The target is a bacterial DUF2188 domain-containing protein, possibly just one domain of it.

Target sequence: MPWNKNDYPDAMKNLNKEVKEKAIEIANSLVEDGYEEGRAIPIAIDEAEKIGNTKNDEIYQLINQNDQWAIKKEGAERASKTFETKEEALKYGDELLAKKQIQLKVYKKDGALERTKKYSEK

Starting antibody Fv, numbered sequentially along each chain (H: heavy, L: light): VH: QVQLQQSGSELVRPGASVKLSCKASGYTINKGSSHWVKQRPGQGLEWIGTIYRSLGMTYYDEKFKNKATLTVDTSSSTAFMQLSSLTSEDSAVYFCTREDRYGDTNEQYYYWGQGTLVTVSA VL: QAVVTQESALTTSPGETVTLTCRSSTGAVTTSNYANWVQEKPDHFFTGLIGDTNNRLPGVPARFSGSLIGHKAALTITGAQTEDESVYFCALEDLALMVFGGGTKLTVL

Predicted complex (target, then binder):
């Protein structure tokens, strides 16, 4: 196995952890199958990114806390960012949807779920 | 010397599925890739997809990604292709190919099977 | 989608040098397209000739060579023989996705 989490191709340096680990696995397998590194590495990165982009969208919540509006990753204890108005929070949430494959659960001030926005809905 | 023996001719009805096999005999390694190719009379060759044998990772031409499913059984040195929802457009000769690579010696071997005729008839 | 284009037919004579070409609709063919050449003889008898642009596969006669010429992949037969009368296909790859050309029928008279 030529690569591992501590010693990997420079082309993989900016991949997030899960994508990088998958790319390493695929690249090692392709080299074991006799493909040169110059072929194996680009294929592995492409495949790992496709897998990462289609799985397990992160879920964010837009909630009211302490008379402020917050965007918070589901399961996190701290808000990612807070806002004075829901309109400001929605604008930030829409920017996340445009840049990442996430789901955004939008809540009313009373805590009831209003709707869930997905990447394709913006 | 590796030889590829493909399964026998198939006569099937529209809407059915068929699973073609491709067995490698002789001294074989379980590394490398297998490809599947379609040939209709007067139409030349169409690449269907590739399976990398060590990890079972697959790539398909867009035309075939909802038509073909590639698998391997490395213990028997056999590659498989399942074709689903058959129509008359699927009537063709189907070839398997096997690519064996020796990374440390840069040796490359590329074998073709004899083809399997699939006829889809009402 | 890439379209891979080959000459539909070429004619040569025994002892002559002939070159078959393989062009991509998406741009110049490079070593990153891993051009692959295969020969088809009657009754669906296929034999691999060249892998990875210029790698002559084991058992293939030395008269066959692969190269890049003028932004195309090329198969050159130096000193063609009558038994080289066949259909020749190229395949080009981009990130594991492969496309075959339409094939060149070579006649040796």
């Amino acid at each position: 196995m030529p690569w591992n989490k501590n010693d990997y191709p420079d082309a993989m340096k900016n991949l997030n952890k899960e994508v990088k680990e998958k790319a390493i696995e695929i690249a090692n397998s392709l080299v074991e199958d006799g493909y040169e590194e110059g072929r194996a590495i680009p294929i592995a990165i492409d495949e790992a990114e496709k897998i990462g982009n289609t799985k397990n969208d992160e879920i964010y919540q837009l909630i009211n806390q302490n008379d402020q509006w917050a965007i918070k990753k589901e399961g996190a204890e701290r808000a990612s960012k807070t806002f004075e108005t829901k309109e400001e929070a929605l604008k930030y949430g829409d920017e996340l949807l445009a840049k990442k494959q996430i789901q955004l659960k939008v809540y009313k001030k009373d805590g009831a779920l209003e709707r869930t926005k997905k990447y394709s809905e913006k | 010397q590796v030889q590829l023996q493909q399964s026998g001719s198939e006569l099937v009805r529209p809407g059915a599925s068929v699973k073609l096999s491709c067995k490698a005999s002789g001294y074989t390694i379980n590394k490398g890739s297998s490809h599947w190719v379609k040939q209709r009379p007067g139409q030349g060759l169409e690449w269907i997809g590739t399976i990398y044998r060590s990890l079972g990772m697959t790539y398909y031409d867009e035309k075939f990604k909802n038509k073909a499913t590639l698998t391997v059984d490395t213990s028997s040195s056999t590659a498989f292709m399942q074709l689903s929802s058959l129509t008359s457009e699927d009537s063709a000769v189907y070839f398997c190919t096997r690519e064996d690579r020796y990374g440390d010696t840069n040796e490359q071997y590329y074998y073709w099977g004899q083809g399997t005729l699939v006829t889809v008839s009402a | 989608q890439a379209v891979v284009t080959q000459e539909s037919a070429l004619t040569t004579s025994p002892g002559e040098t002939v070159t078959l070409t393989c062009r991509s609709s998406t741009g110049a063919v490079t070593t990153s397209n891993y051009a692959n050449w295969v020969q088809e003889k009657p009754d669906h008898f296929f034999t691999g000739l060249i892998g990875d642009t210029n790698n002559r596969l084991p058992g293939v006669p030395a008269r066959f060579s692969g190269s890049l010429i003028g932004h195309k992949a090329a198969l050159t037969i130096t000193g063609a023989q009558t038994e080289d009368e066949s259909v020749y296909f190229c395949a080009l790859e981009d990130l594991a996705l492969m496309v075959f050309g339409g094939g060149t029928k070579l006649t040796v008279l």

Every structure here is computed, and every change in binding is a prediction rather than a measurement.

## Design 1: H:I29T

Against the starting sequence, our initial baseline, H:I29T is predicted to bind better. The swap puts a smaller, polar side chain into CDR-H1, but neither the isoleucine nor the threonine keeps a steady hold on the target, so the contacts don't explain the gain. H:Thr29 is carried forward in the new baseline.

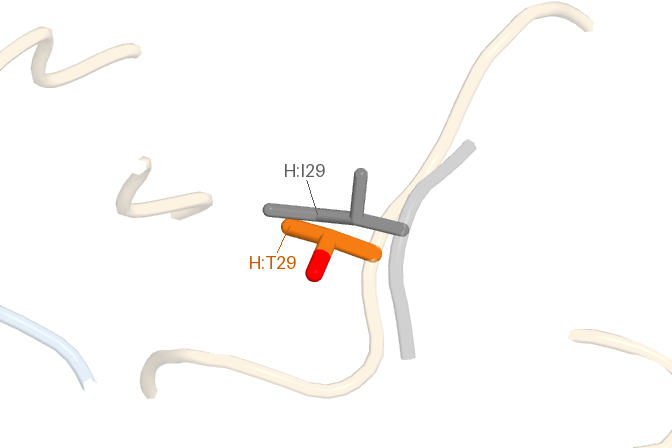
H:I29T, with the old binder laid onto the new pose; close-ups show the old side chain gray, the new one orange and target residues blue, though none is near enough to draw here. Only one of the repeated predictions is pictured each time, with dashes for its possible hydrogen bonds; the description keeps to bonds found in a majority of the models.

## Design 2: H:Y52S

Should the binder carry H:Y52S, its predicted affinity falls sharply. In the baseline, H:Tyr52 of CDR-H2 rests against the target's Leu30 and Tyr35. With serine, the complex cannot be modelled with confidence. Presumably so short a side chain leaves bare the hydrophobic surface that the ring covered. The tyrosine stays.

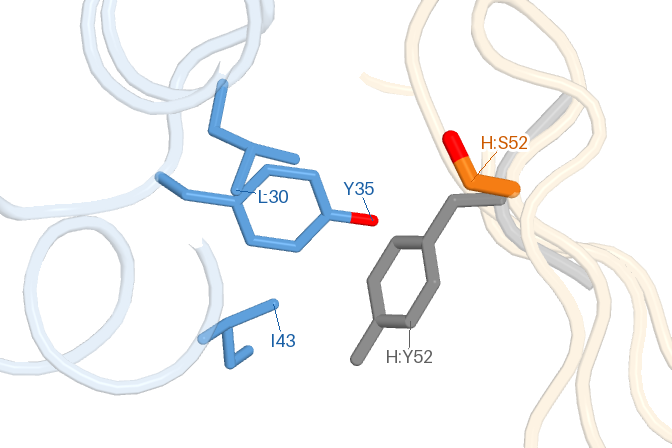
H:Y52S laid onto the baseline pose, with target Leu30, Tyr35 and Ile43.

## Design 3: H:Y59N

Consider H:Y59N, which makes modelled binding much worse. H:Tyr59, further along CDR-H2, lies against Ile43 on a target helix, and the asparagine variant finds no dependable placement. An amide can still hydrogen-bond, but it probably lacks the reach and the broad nonpolar face needed to cover an isoleucine. The baseline is unchanged.

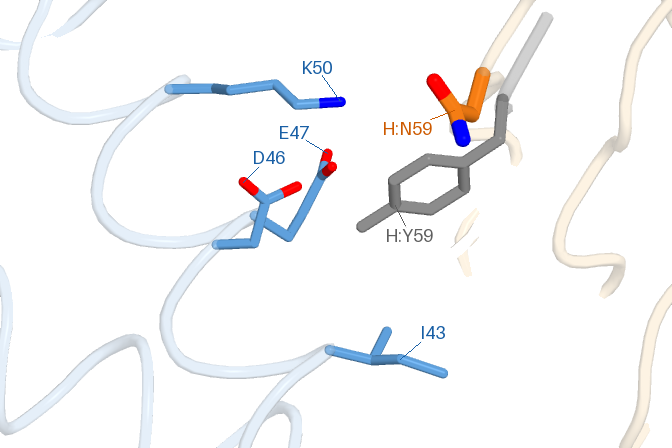
H:Y59N laid onto the baseline pose, with target Ile43, Asp46, Glu47 and Lys50.

## Design 4: H:G32P

Set beside the baseline, H:G32P is predicted to be far worse. H:Gly32 in CDR-H1 only grazes the target's Asp33 and Tyr35, yet with proline the binding mode becomes uncertain. Proline adds bulk and restricts the backbone, and either could disturb a loop running this close to the target. We keep the glycine.

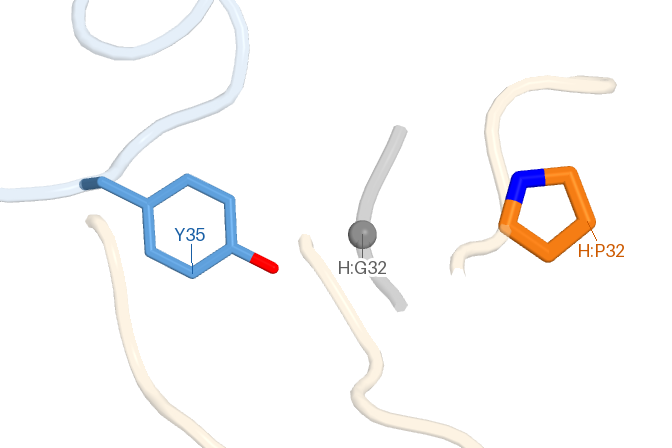
H:G32P laid onto the baseline pose, with target Tyr35.

## Design 5: H:Y52R

If the binder takes H:Y52R, its expected affinity drops steeply. The tyrosine's packing against target Leu30 and Tyr35 gives way to a complex too uncertain to read. Arginine has the length that serine lacked, so size alone seems insufficient, and its charged tip is probably unwelcome on this hydrophobic patch. The swap is dropped.

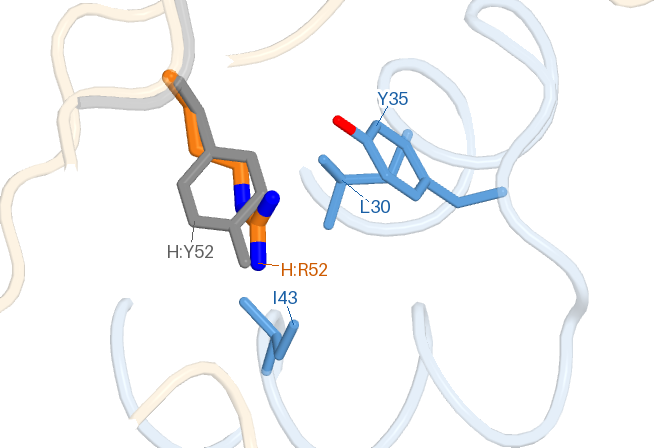
H:Y52R laid onto the baseline pose, with target Leu30, Tyr35 and Ile43.

## Design 6: H:M57R

Take H:M57R, which weakens predicted binding. H:Met57 in CDR-H2 lies across the target's Ile26, Leu30 and Glu47. Arginine keeps Ile26 and makes a salt bridge with Glu47, while H:Lys31 gains a hydrogen bond to the backbone of target Glu32. However, the arginine loses Leu30 and brings its positive charge close to target Lys22. My reading is that repulsion, and a charge in a largely nonpolar spot, outweigh the new bonds. Methionine remains in the baseline.

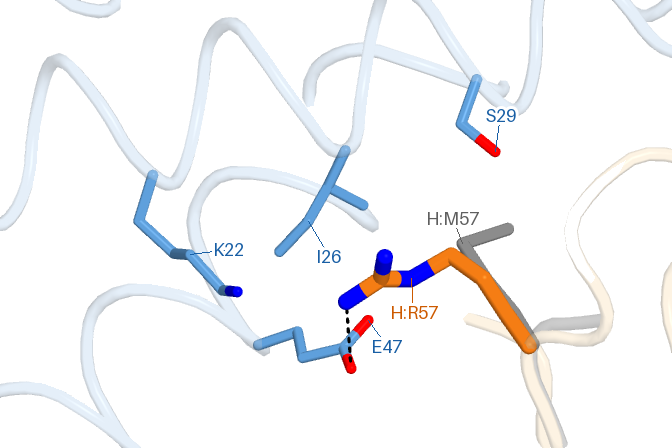
H:M57R, with the old binder laid onto the new pose, beside target Lys22, Ile26, Ser29 and Glu47.

## Design 7: H:G32D

Relative to the baseline, H:G32D comes out far worse in the prediction. Where glycine brushed past target Asp33 and Tyr35, aspartate yields no trustworthy arrangement. Repulsion from Asp33 might contribute, but uncharged proline also fared badly, so lack of room or a need for glycine's flexibility is the simpler inference. The swap is not kept.

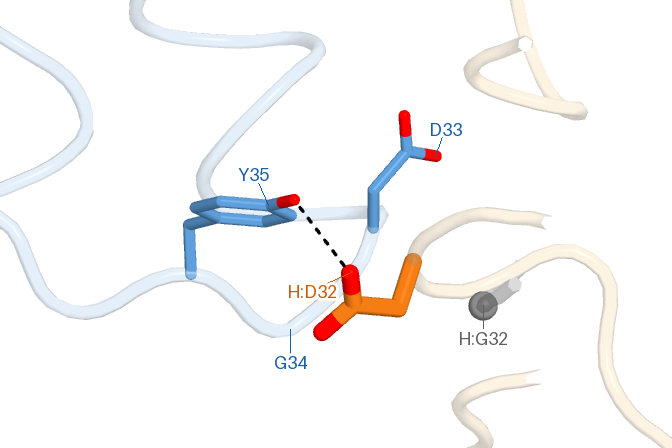
H:G32D, with target Asp33, Gly34 and Tyr35.

## Design 8: L:L95N

Give the binder L:L95N, and its computed affinity falls. L:Leu95 in CDR-L3 sits against the target's Pro42, whereas asparagine hardly reaches it. A proline ring offers nonpolar surface and no side-chain hydrogen-bonding partner, so leucine is plausibly the better match. It stays in the baseline.

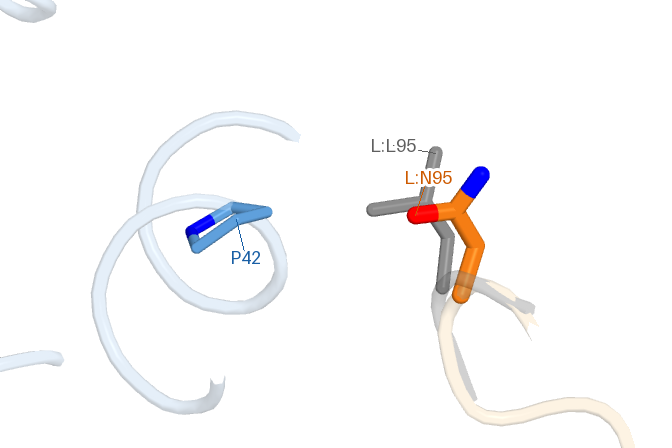
L:L95N, with target Pro42.

## Design 9: L:D52F

Consider L:D52F, which is expected to weaken binding greatly. L:Asp52 in CDR-L2 forms a salt bridge with the target's Arg39, and phenylalanine makes no lasting contact in its place. The hydrogen bond from H:Glu99 to target Tyr35 disappears too. Arg39 also pairs with L:Glu93 but has the positive H:Arg101 nearby, so it may well need both acids. We retain the aspartate.

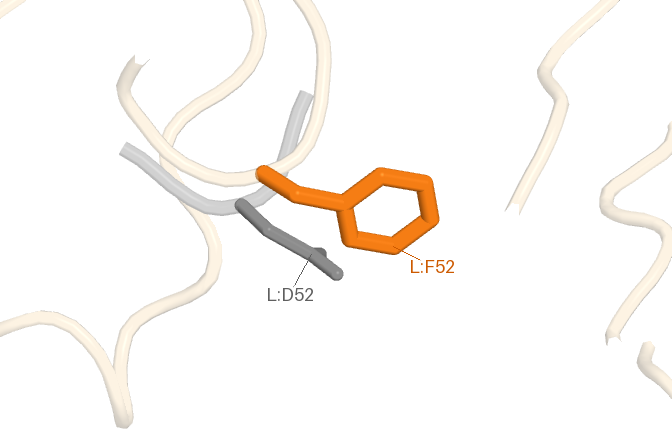
L:D52F, with the old binder laid onto the new pose and no target residue near enough to draw.

## Design 10: H:G32Q

Compared with the baseline, H:G32Q is modelled as far worse. Glycine's glancing contact with target Asp33 and Tyr35 again gives way to an unresolved complex. Glutamine is neutral and flexible, so neither charge nor proline's rigidity accounts for all three results here. The position appears to need glycine's small size or its backbone freedom, and glycine stays.

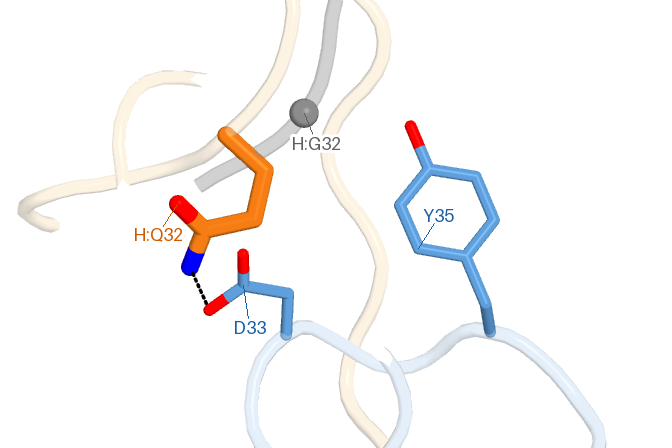
H:G32Q, with target Asp33 and Tyr35.

## Design 11: H:Y52M

Should the binder carry H:Y52M, its predicted affinity declines. Methionine settles against target Ile43, giving up the tyrosine's contacts with Leu30 and Tyr35. Around it, H:Leu55 shifts from target Ile26 to Leu30, L:Ala96 loses Ile43, and H:Glu99 loses its hydrogen bond to Tyr35. The penalty is milder than with serine or arginine, which suggests that hydrophobic bulk does part of the job and the aromatic side chain does the rest. H:Tyr52 is retained.

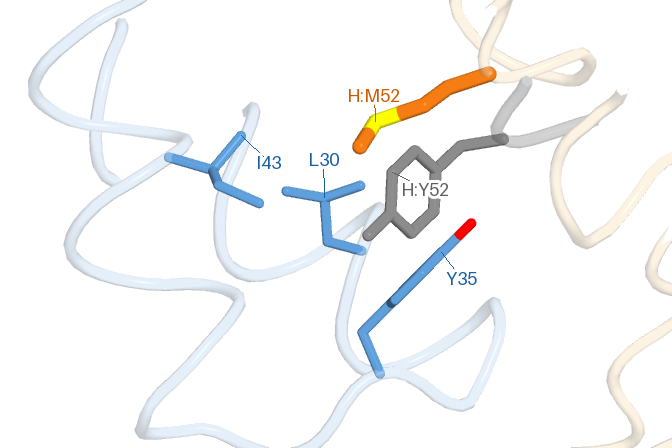
H:Y52M, with target Leu30, Tyr35 and Ile43.

## Design 12: L:Y34E

Take L:Y34E, which badly impairs modelled binding. L:Tyr34 in CDR-L1 hydrogen-bonds to the target's Glu36 and lies against both Glu36 and Arg39. The glutamate variant cannot be placed reliably. An acid might seem a good partner for Arg39, but it removes the ring and the hydrogen-bond donor, and would probably repel Glu36. The baseline stands.

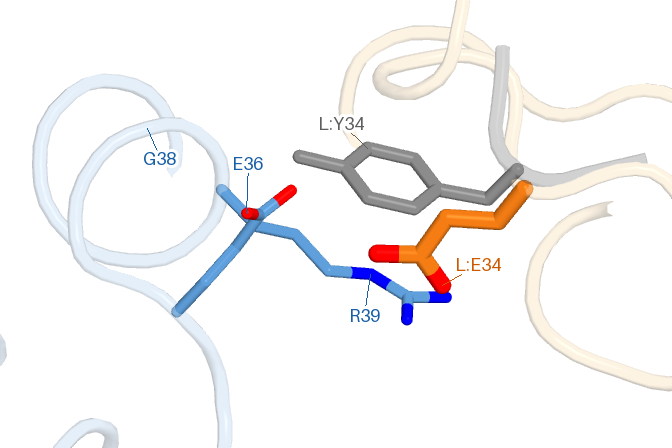
L:Y34E laid onto the baseline pose, with target Glu36, Gly38 and Arg39.

## Design 13: H:S33D

Against the baseline, H:S33D is predicted to be much worse. H:Ser33 in CDR-H1 hydrogen-bonds through its backbone to target Tyr35, and with aspartate no convincing complex emerges. A backbone bond could in principle survive the swap, so I suspect the larger, charged side chain fits poorly beside Tyr35, which the acidic H:Glu99 already engages. Serine stays.

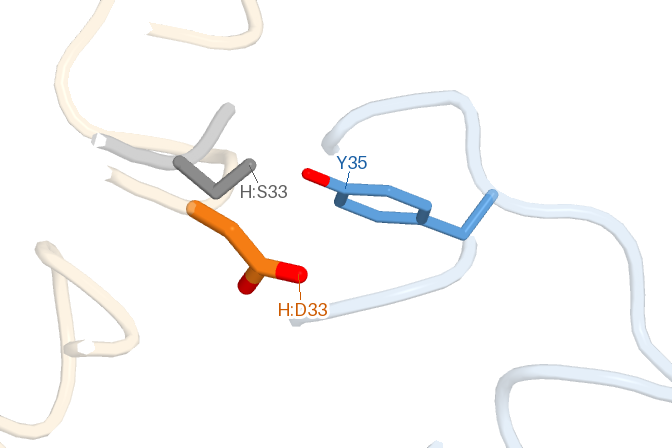
H:S33D laid onto the baseline pose, with target Tyr35.

## Design 14: H:M57I

If the binder takes H:M57I, its predicted affinity rises. Methionine touched target Ile26, Leu30 and Glu47; isoleucine keeps Glu47 and trades the other two for Ile43. Its neighbours adjust as well, with H:Tyr52 gaining contact with Ile43 and H:Tyr59 with target Asp46. The compact, branched side chain seems to help CDR-H2 close around Ile43, without the charge that arginine brought. H:Ile57 joins H:Thr29 in the new baseline.

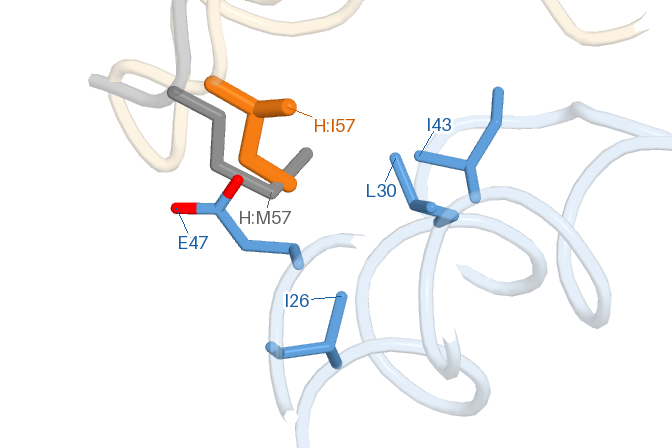
H:M57I, with target Ile26, Leu30, Ile43 and Glu47.

## Design 15: H:Y102R

Consider H:Y102R, which improves predicted binding. At this CDR-H3 position, tyrosine and arginine alike only skim the target's Asp33, and a hydrogen bond between H:Ser33 and target Tyr35 drops out in this comparison. The contacts therefore don't account for the gain. Longer-range attraction to the acidic stretch around target Glu32, Asp33 and Glu36 is possible, but no salt bridge appears. H:Arg102 is carried into the baseline.

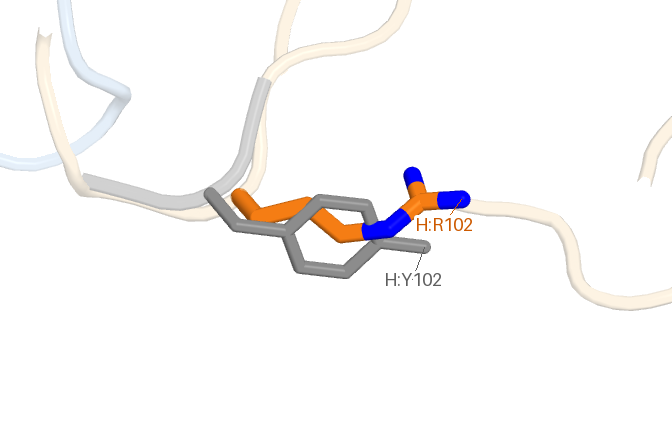
H:Y102R, with no target residue close enough to be drawn.

## Design 16: H:Y59D

Set beside the baseline, H:Y59D is computed to be far worse. H:Tyr59 now rests on target Ile43 and Asp46 and hydrogen-bonds to the latter, while the aspartate variant has no well-defined binding mode. As with asparagine, losing the ring is the likely common cause, and a negative charge near target Asp46 and Glu47 may add to the cost. The tyrosine stays.

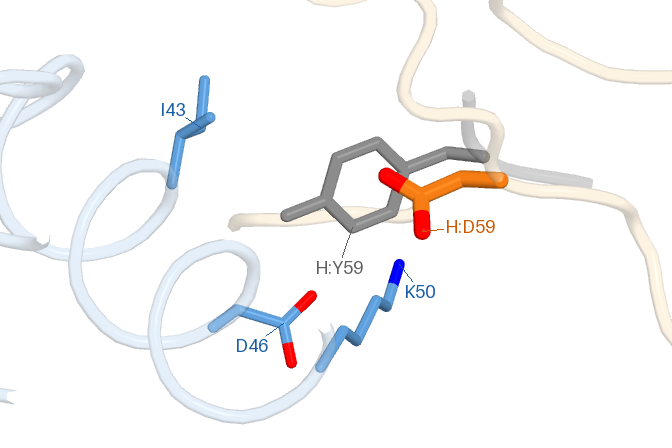
H:Y59D laid onto the baseline pose, with target Ile43, Asp46 and Lys50.

## The resulting binder and what the target wants

The best design overall carries H:I29T+H:M57I+H:Y102R. It is predicted to bind far better than the starting antibody, and its interface is modelled with confidence.

Its sequence: VH: QVQLQQSGSELVRPGASVKLSCKASGYTTNKGSSHWVKQRPGQGLEWIGTIYRSLGITYYDEKFKNKATLTVDTSSSTAFMQLSSLTSEDSAVYFCTREDRRGDTNEQYYYWGQGTLVTVSA VL: QAVVTQESALTTSPGETVTLTCRSSTGAVTTSNYANWVQEKPDHFFTGLIGDTNNRLPGVPARFSGSLIGHKAALTITGAQTEDESVYFCALEDLALMVFGGGTKLTVL

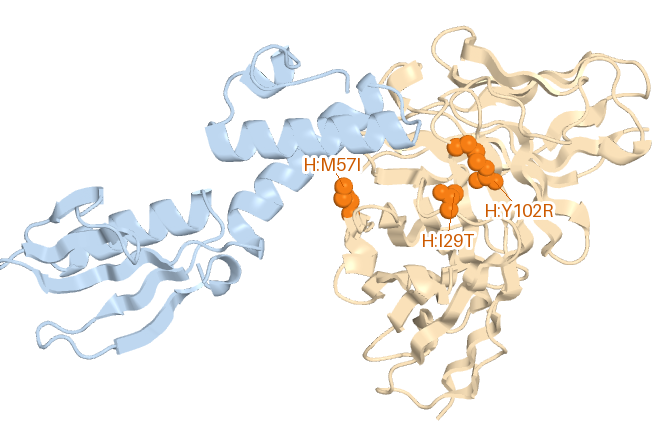
The whole final complex, with the target pale blue, the binder pale orange and the side chains that differ from the start as orange spheres.

On the target's helical face, the predictions favor aromatic and nonpolar side chains. H:Tyr52, H:Ile57, H:Tyr59 and L:Ala96 gather around Ile43, while H:Leu55 covers Ile26 and L:Leu95 covers Pro42. Both tyrosines beat every replacement tried, isoleucine is preferred at H:57, and leucine beats asparagine at L:95.

Around the target's Asp33 and Tyr35, they favor small residues in CDR-H1, namely H:Gly32 and H:Ser33. In the final model, Tyr35 hydrogen-bonds with the H:Ser33 backbone and with H:Glu99, and rests against H:Tyr52 and H:Arg101. Target Asp33 bonds with H:Ser54 and, backbone to backbone, with H:Gly103.

Target Arg39 is met by two acids, L:Asp52 and L:Glu93, though only the former was tested. Beside them, the predictions favor tyrosine at L:34, lying along Arg39 and hydrogen-bonding to target Glu36. They also favor H:Thr29 and H:Arg102, for reasons the contacts leave open.

What the predictions advise against is adding a side chain at H:32, putting small polar or charged residues into the hydrophobic cluster, and removing the acid at L:52. Although this face of the target is rich in acids, they don't favor arginine at H:52 or H:57, even where it makes a salt bridge, nor new acids at H:33, H:59 or L:34.